# Mutating a minibinder against a PD-(D/E)XK endonuclease-like protein

The target is a PD-(D/E)XK endonuclease-like domain-containing protein.

Target sequence: MARKEFNWVDIDKNKLPKTKGKRIDGFRFYDVDGKHYPSITTVLGVQKKEGLEKWRKAVGEEAANWEMARAARRGKSTHTLVEQYLANESPNIRDVLPLGLFRLMLPYLDQVDNIHLSEAIMYSHKYTIAGQVDCVAEYNGKLSVIDFKTANKERQESWIENYYIQTCAYALMYEEIYGKPIEQLVILMAGEDGTMRSFIKDKAEFVPKLQKSIEYFYKYYQELNKDKIKQDN

Starting binder sequence: KLFPDDLILKNDDELDAFAEKGEDALDEKIDNGGTPEELEDIADQMSKTLKKTKDKKIADQVYVFMFEYLTR

Modelled complex:
Amino acid sequence: MARKEFNWVDIDKNKLPKTKGKRIDGFRFYDVDGKHYPSITTVLGVQKKEGLEKWRKAVGEEAANWEMARAARRGKSTHTLVEQYLANESPNIRDVLPLGLFRLMLPYLDQVDNIHLSEAIMYSHKYTIAGQVDCVAEYNGKLSVIDFKTANKERQESWIENYYIQTCAYALMYEEIYGKPIEQLVILMAGEDGTMRSFIKDKAEFVPKLQKSIEYFYKYYQELNKDKIKQDN
Amino acid sequence: KLFPDDLILKNDDELDAFAEKGEDALDEKIDNGGTPEELEDIADQMSKTLKKTKDKKIADQVYVFMFEYLTR
Repeated sequence: MARKEFNWVDIDKNKLPKTKGKRIDGFRFYDVDGKHYPSITTVLGVQKKEGLEKWRKAVGEEAANWEMARAARRGKSTHTLVEQYLANESPNIRDVLPLGLFRLMLPYLDQVDNIHLSEAIMYSHKYTIAGQVDCVAEYNGKLSVIDFKTANKERQESWIENYYIQTCAYALMYEEIYGKPIEQLVILMAGEDGTMRSFIKDKAEFVPKLQKSIEYFYKYYQELNKDKIKQDN
Repeated sequence: KLFPDDLILKNDDELDAFAEKGEDALDEKIDNGGTPEELEDIADQMSKTLKKTKDKKIADQVYVFMFEYLTR
């Protein structure tokens, strides 16, 4: 493989929590200073339950389970390759599919430099959320939250709104922790159909939608816990 | 089997343990080069357990869990 060497920015990583997170009530939470904050992907996921139910009914349970397993393998393995490449390490994954997706990303990954964070857990006390960011770095010379996605086929931009909301959350977490705003959101998406696209947006566009998603989650979570209060009677 | 056929999730602690065990098994298989069929078997076992659970609250959490894996 071609060997680009990435510059890394020395940033105080002691400000970040050192937890893997855990599940509470079936949802992913992170322990931040004795508080449990939901992951941003959990926050966004509660909005999608109806759509996922419809999808499972349309394709059937066996096909849906197969697609879930395929997506999990594809995403995790491709992420590991990207993480290793950005860390100036040699890739150790031998699977043809993740290697193919990683190869599609390479020309876009080469536009990354001056990396602040990779696969780092962040939080916001203001928004009471947490999560693991893929990458905080300069993209084409502009400080960005950069998210790496895989898909089975090309996705329309309207379908990726949640990825913008997710990366917006990471930008706000970074600003809260380090005092430096991030205005650019970048999504790099490689498809099994050979498509490769970059999606670039301003963080500011998605702050109101993030706030609404967080509001929705906490109302959902409170309703979910209503029966728990009755049991404790 | 990863989960007993008669497992019924009755409270939040059991749900949390179930979700963590399923996620750990998926991660272990992926890390060891598991095939889509092997990963599907784990997902199928989780789905079967959740279908046997009559608690609507727990069933709703399946869809959030699946979203996390579909978007990863």

All structures here, and all verdicts on whether binding strengthens, weakens or holds, are computed rather than measured.

## p.Glu40His + p.Phe67Tyr

Q: In binder helix 2, Glu40 lies against target Asn65 and Trp66, near the like-charged Glu62. In helix 3, Phe67 touches target Leu44, Gly45, Lys48 and Leu52. How do histidine and tyrosine fare?

A: Predicted binding is much stronger, and this variant becomes the current lead. His40 hydrogen-bonds to target Trp66, while Tyr67 reaches target Trp159 and hydrogen-bonds to Asn162. Relieved repulsion and the new bonds may both contribute.

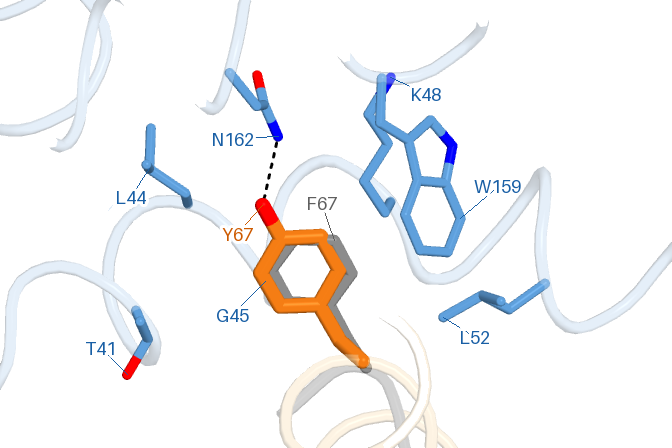
The p.Phe67Tyr mutation, old side chain gray and new orange, with target Lys48, Trp159 and Asn162 in blue. These views use one predicted model apiece and draw its polar contacts as dashes; only those that persist from model to model count as bonds in the text.

## p.Ala19Leu + p.Tyr67Ile

Q: Ala19, in binder helix 1, touches target Arg23, and Tyr67 contacts target Thr41, Leu44, Gly45, Lys48, Trp159 and Asn162. What do two branched aliphatic residues do here?

A: The calculation strongly favors the pair, which is carried forward. Leu19 adds target Gly26 to its contacts. Ile67 gives up the hydrogen bond and settles against target Gly45, Lys48 and Leu52. Better nonpolar fit at either site may outweigh the lost bond.

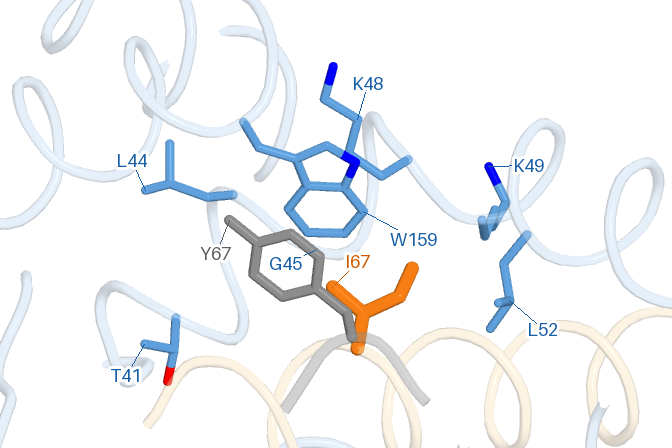
The p.Tyr67Ile mutation beside target Gly45, Lys48, Leu52 and Trp159.

## p.Leu39Phe + p.Asp44Glu

Q: In binder helix 2, Leu39 rests on target Ala69 and Arg73, and Asp44 sits near target Glu62. What happens when both grow?

A: Predicted binding is weaker, so the current lead stays. Glu44 hydrogen-bonds to target Asn65. Phe39 reaches target Ala72 while binder Ile30 loses that contact, suggesting that the ring crowds its neighbor.

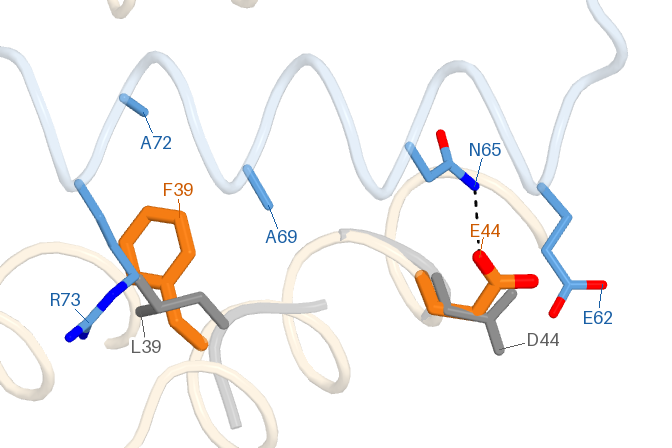
The p.Leu39Phe + p.Asp44Glu mutations with target Glu62, Asn65, Ala72 and Arg73.

## p.Asp12Leu + p.Leu26Glu

Q: In binder helix 1, Asp12 lies against target Asp25 and forms a salt bridge with Lys228, while Leu26 only grazes target Met68. What follows from trading acid and leucine?

A: The variant is strongly disfavored by the calculation and is dropped. No reliable bound arrangement emerges, so contacts cannot explain the result. The lost salt bridge could matter, or a charge at position 26 could disturb the binder's own helix packing.

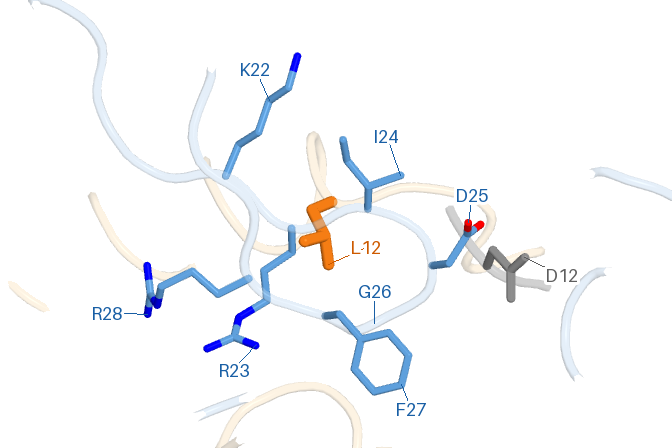
The p.Asp12Leu mutation, overlaid on the current lead's pose, near target Arg23, Ile24 and Asp25.

## p.Ile30Leu + p.Pro36Asp

Q: Ile30, in binder helix 1, contacts target Ala72, Arg73 and Lys76, and Pro36, in helix 2, touches the same arginine. How do leucine and aspartate compare?

A: Predicted binding is about the same, and neither is kept. Leu30 retains the same partners, and Asp36 forms a salt bridge with target Arg73. Losses elsewhere, including the bond from binder Ser47 to target Asn65, may offset that gain.

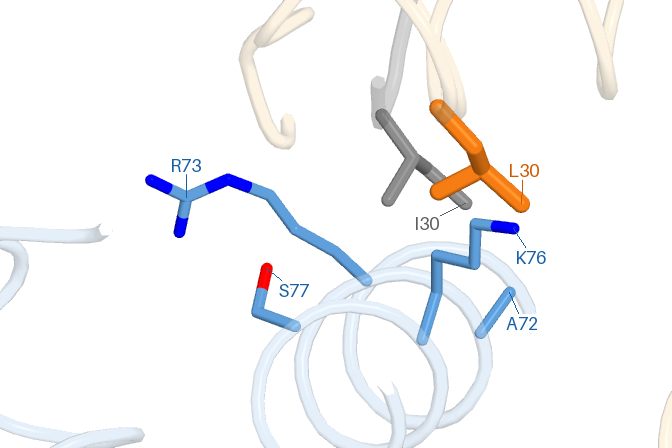
The p.Ile30Leu mutation facing target Ala72, Arg73 and Lys76.

## p.His40Ala + p.Asp60Gln + p.Glu68Gln

Q: Binder His40 hydrogen-bonds to target Glu62 and Trp66. In helix 3, Asp60 touches target Lys49, and Glu68 pairs with target Arg23 and Arg28. What if the ring and both charges go?

A: The combination is computed to be highly unfavorable and is discarded. Ala40 only touches target Trp66, Gln60 hydrogen-bonds to target Glu53, and Gln68 trades its salt bridges for a hydrogen bond to target Arg23. The losses at binder positions 40 and 68 are the likeliest causes.

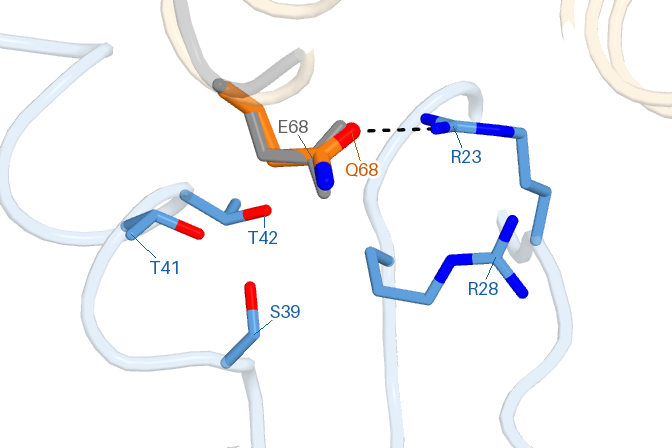
The p.Glu68Gln mutation with target Arg23, Arg28, Thr41 and Thr42.

## p.Gln61Met + p.Met66Glu

Q: In binder helix 3, Gln61 hydrogen-bonds to the backbone of target Asp25 and touches Phe27. Met66 nestles among target Leu52, Arg56 and Met68. What does exchanging their polar and nonpolar characters do?

A: The calculation disfavors it, leaving the current lead in place. Met61 touches target Gly26 and Phe27 but loses the backbone bond. Glu66 pairs with target Arg56 but leaves Leu52. The new salt bridge probably cannot repay these losses.

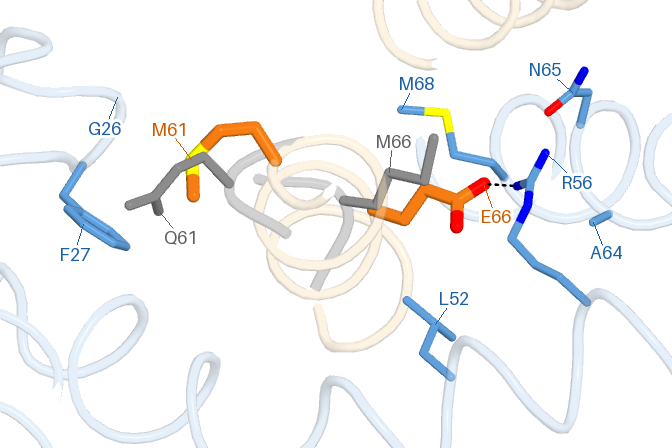
The p.Gln61Met + p.Met66Glu mutations with target Phe27, Leu52, Arg56 and Met68.

## p.Asp16Glu + p.Glu20Gln + p.Val64Ile

Q: In binder helix 1, Asp16 hydrogen-bonds to the target backbone at Asp25 and Gly26, as Glu20 does at Arg23. Val64, in helix 3, fits against target Phe27, Gly45, Val46 and Lys49. How do three conservative mutations fare?

A: Predicted binding is much weaker, and none is kept. Glu16 loses the backbone bonds, Gln20 has no lasting contact, and Ile64 retains only target Phe27 and Val46. These sites may depend on exact geometry, though their effects cannot be separated.

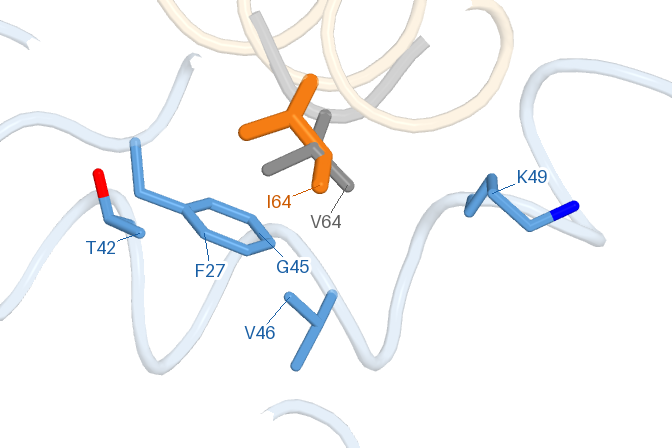
The p.Val64Ile mutation among target Phe27, Gly45, Val46 and Lys49.

## p.Pro36Leu + p.Gln61Arg + p.Tyr69Gln

Q: Binder Pro36 touches target Arg73, Gln61 engages target Asp25 and Phe27, and Tyr69, in helix 3, rests on target Ala72. What comes of replacing all three?

A: The variant is favored by the calculation and becomes the current lead. Leu36 lies against target Trp66, Ala69 and Arg70. Arg61 keeps the backbone bond while reaching target Leu224, and Gln69 touches target Met68. Broader packing plausibly helps, but no single mutation can take the credit.

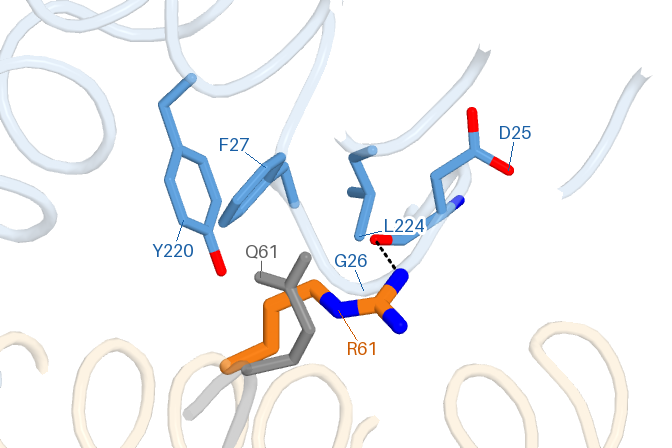
The p.Gln61Arg mutation beside target Asp25, Phe27 and Leu224.

## p.Asp12Tyr + p.Ile30Gln

Q: Binder Asp12 pairs with target Lys228, and Ile30 lies along target Ala72, Arg73 and Lys76. What do an aromatic ring and an amide do in their places?

A: They are computed to be unfavorable together and are set aside. Tyr12 touches target Asp25 with no salt bridge, and Gln30 loses target Arg73. An amide may be a poor match for the nonpolar stems of the target's basic side chains.

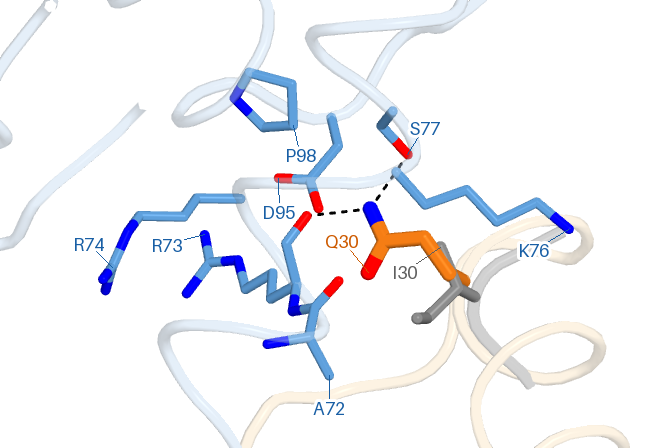
The p.Ile30Gln mutation with target Ala72, Arg73 and Lys76.

## p.Ile8Glu + p.Ile30Val + p.His40Lys

Q: Ile8, in a binder loop, has no lasting target contact. Ile30 touches target Ala72, Arg73 and Lys76, and His40 bonds to target Glu62 and Trp66. How does this trio of mutations fare?

A: The calculation finds little difference, so the current lead stands. Glu8 stays unengaged, and Val30 keeps target Arg73 and Lys76. Lys40 forms a salt bridge with target Glu62, which may substitute for the histidine's hydrogen bonds.

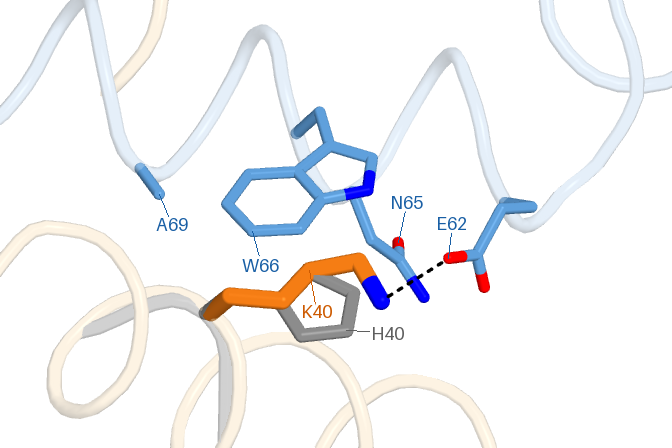
The p.His40Lys mutation near target Glu62, Asn65 and Trp66.

## p.Asp27Glu + p.Leu70Phe

Q: Asp27, in binder helix 1, touches target Lys76. Leu70, in helix 3, sits against target Trp55, Glu67 and Met68. What is the effect of enlarging both?

A: Predicted binding is weaker, and the variant is dropped. Glu27 makes no stable contact, while Phe70 shifts to target Met68 and Ala72, away from Trp55. The ring may not fit where leucine does.

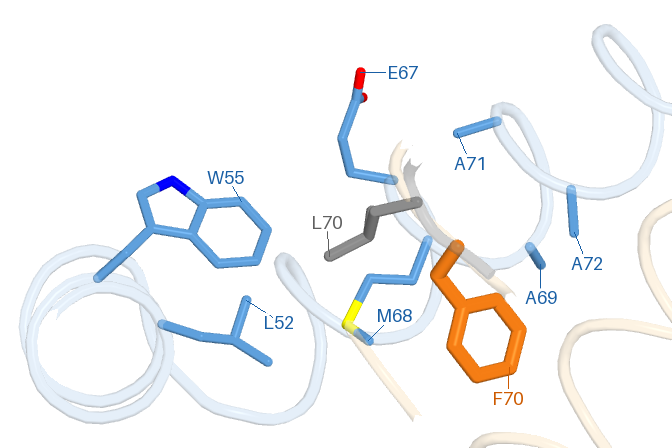
The p.Leu70Phe mutation with target Trp55, Glu67, Met68 and Ala72.

## p.His40Lys + p.Arg72Tyr

Q: Binder His40 bonds to target Glu62 and Trp66. The binder's terminal Arg72 touches target Ala72 and the like-charged Lys76. What do lysine and tyrosine change?

A: The pair is computed to be roughly neutral and is not adopted. Lys40 again pairs with target Glu62, and Tyr72 lies against target Gly75, Lys76 and His79. The repulsion at the binder's terminus seems to cost little.

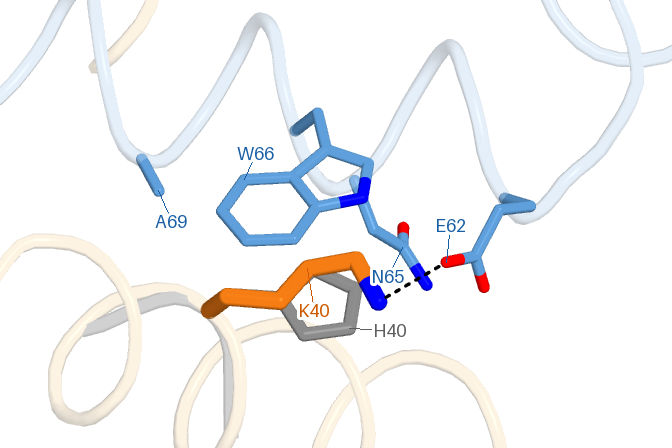
The p.His40Lys mutation alongside target Glu62, Asn65, Trp66 and Ala69.

## p.Asp31Glu + p.Asp44Arg + p.Met46Ser

Q: Asp31, in binder helix 1, pairs with target Lys76. In helix 2, Asp44 lies near target Glu62, and Met46 has no regular target partner. How does changing all three turn out?

A: The calculation disfavors the variant, and the current lead remains. Glu31 keeps the salt bridge, but Arg44 merely brushes target Asn65, and binder Lys51 loses its bridge to target Glu61. Ser46 might also loosen the binder's core, which these contacts cannot show.

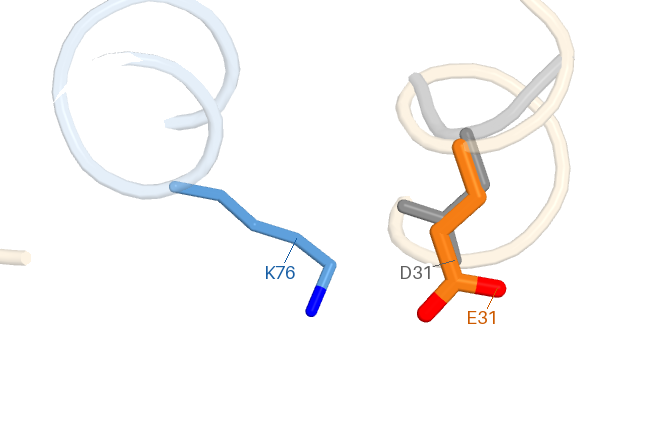
The p.Asp31Glu mutation next to target Lys76.

## p.Asp44Tyr + p.Asp60Trp + p.Val64His

Q: Binder Asp44 is near target Glu62, Asp60 touches target Lys49, and Val64 meets target Phe27, Gly45 and Val46. What happens with a ring at each position?

A: Predicted binding is far weaker, and all three are discarded. Tyr44 hardly reaches the target, Trp60 still touches target Lys49, and His64 adds target Thr42. Binder Tyr63 and Met66 each lose packing, suggesting that the added bulk unseats helix 3.

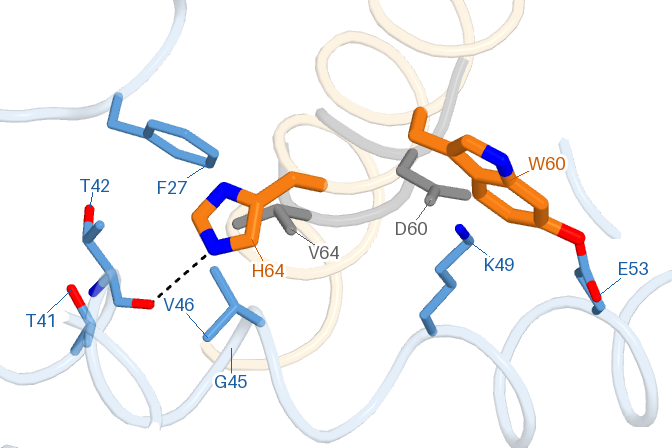
The p.Asp60Trp + p.Val64His mutations with target Phe27, Thr42, Val46 and Lys49.

## p.Asp12Arg + p.Lys57Met + p.Asp60Asn

Q: Binder Asp12 pairs with target Lys228. In helix 3, Lys57 touches target Leu224, and Asp60 touches target Lys49 near Glu50 and Glu53. What does reversing one charge and removing two do?

A: Predicted binding is essentially unchanged, and the current lead is retained. Arg12 lies against target Asp25, close to the like-charged Lys228, while Met57 and Asn60 preserve the earlier packing. None of the original charges appears essential.

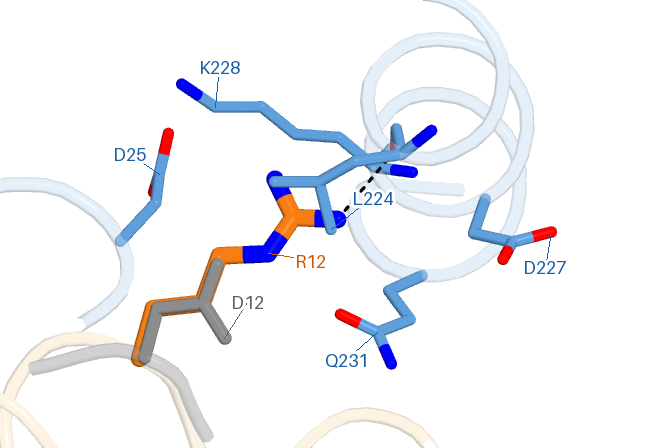
The p.Asp12Arg mutation with target Asp25, Leu224 and Lys228.

## p.Leu26Val + p.Leu70Glu

Q: Binder Leu26 skims target Met68, and Leu70 contacts target Trp55, Glu67 and Met68. How do valine and glutamate serve instead?

A: The variant is computed to be unfavorable and is not kept. Val26 only grazes target Ala72. Glu70 leaves the leucine's partners for a salt bridge with target Arg155, probably a poor exchange for nonpolar packing, although Val26 may share responsibility.

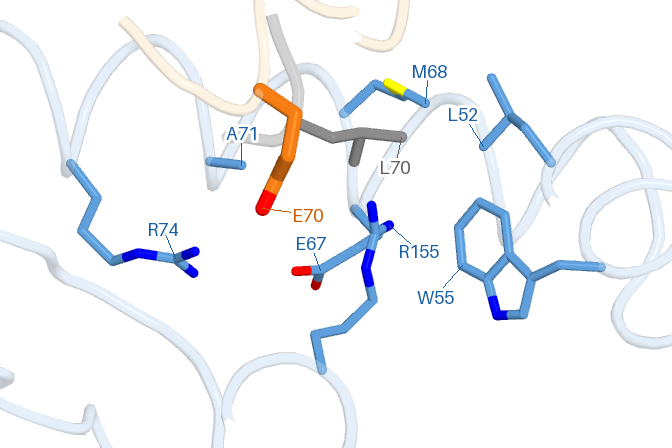
The p.Leu70Glu mutation with target Trp55, Met68 and Arg155.

## p.Arg61Lys + p.Ile67Val

Q: Binder Arg61 bonds to the backbone of target Asp25 and touches Phe27 and Leu224. Ile67 contacts target Gly45, Lys48, Leu52 and Trp159. What do smaller relatives do?

A: The calculation rates them about level with the current lead, which stays. Lys61 preserves the backbone bond, and Val67 keeps target Lys48, Leu52 and Trp159, so the important interactions apparently survive.

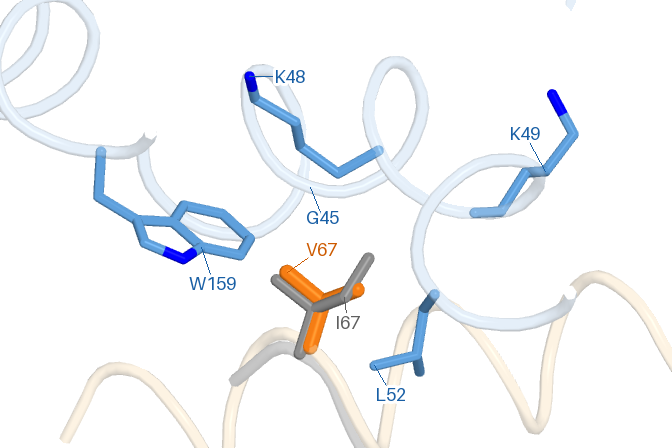
The p.Ile67Val mutation among target Gly45, Lys48, Leu52 and Trp159.

## What this target wants from a binder

The best design overall carries p.Ala19Leu + p.Pro36Leu + p.Glu40His + p.Gln61Arg + p.Phe67Ile + p.Tyr69Gln. Its interface is confidently modelled, and its predicted binding is much stronger than the starting binder's.

Final sequence: KLFPDDLILKNDDELDAFLEKGEDALDEKIDNGGTLEELHDIADQMSKTLKKTKDKKIADRVYVFMIEQLTR

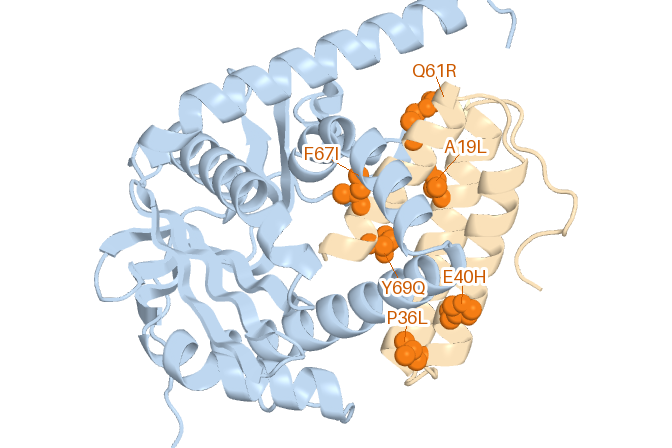
The final complex, target pale blue and binder pale orange, with side chains that differ from the start as orange spheres.

Because mutations always came in groups, preferences at single positions are inferences.

Along binder helix 3, the predictions favor moderately sized nonpolar side chains: Val64 against target Phe27 and Val46, Met66 and isoleucine or valine at 67 against target Leu52, and Leu70 against target Trp55. On the other helices, they favor leucine at 19, 26, 36 and 39, and an aliphatic residue at 30.

Among polar contacts, they favor binder Asp16, Glu20 and arginine or lysine at 61, all bonding to the target backbone between Arg23 and Gly26. Binder Glu68 suits target Arg23, and histidine or lysine at 40 suits target Glu62 and Trp66. Charge seems less important at binder positions 12, 57, 60 and 72.

The predictions argue against extra bulk at binder positions 39, 64 and 70, acids at 26, 66 and 70, and mutations that break the hydrogen bonds to the target backbone. In these models, a new salt bridge is an unreliable replacement for close packing.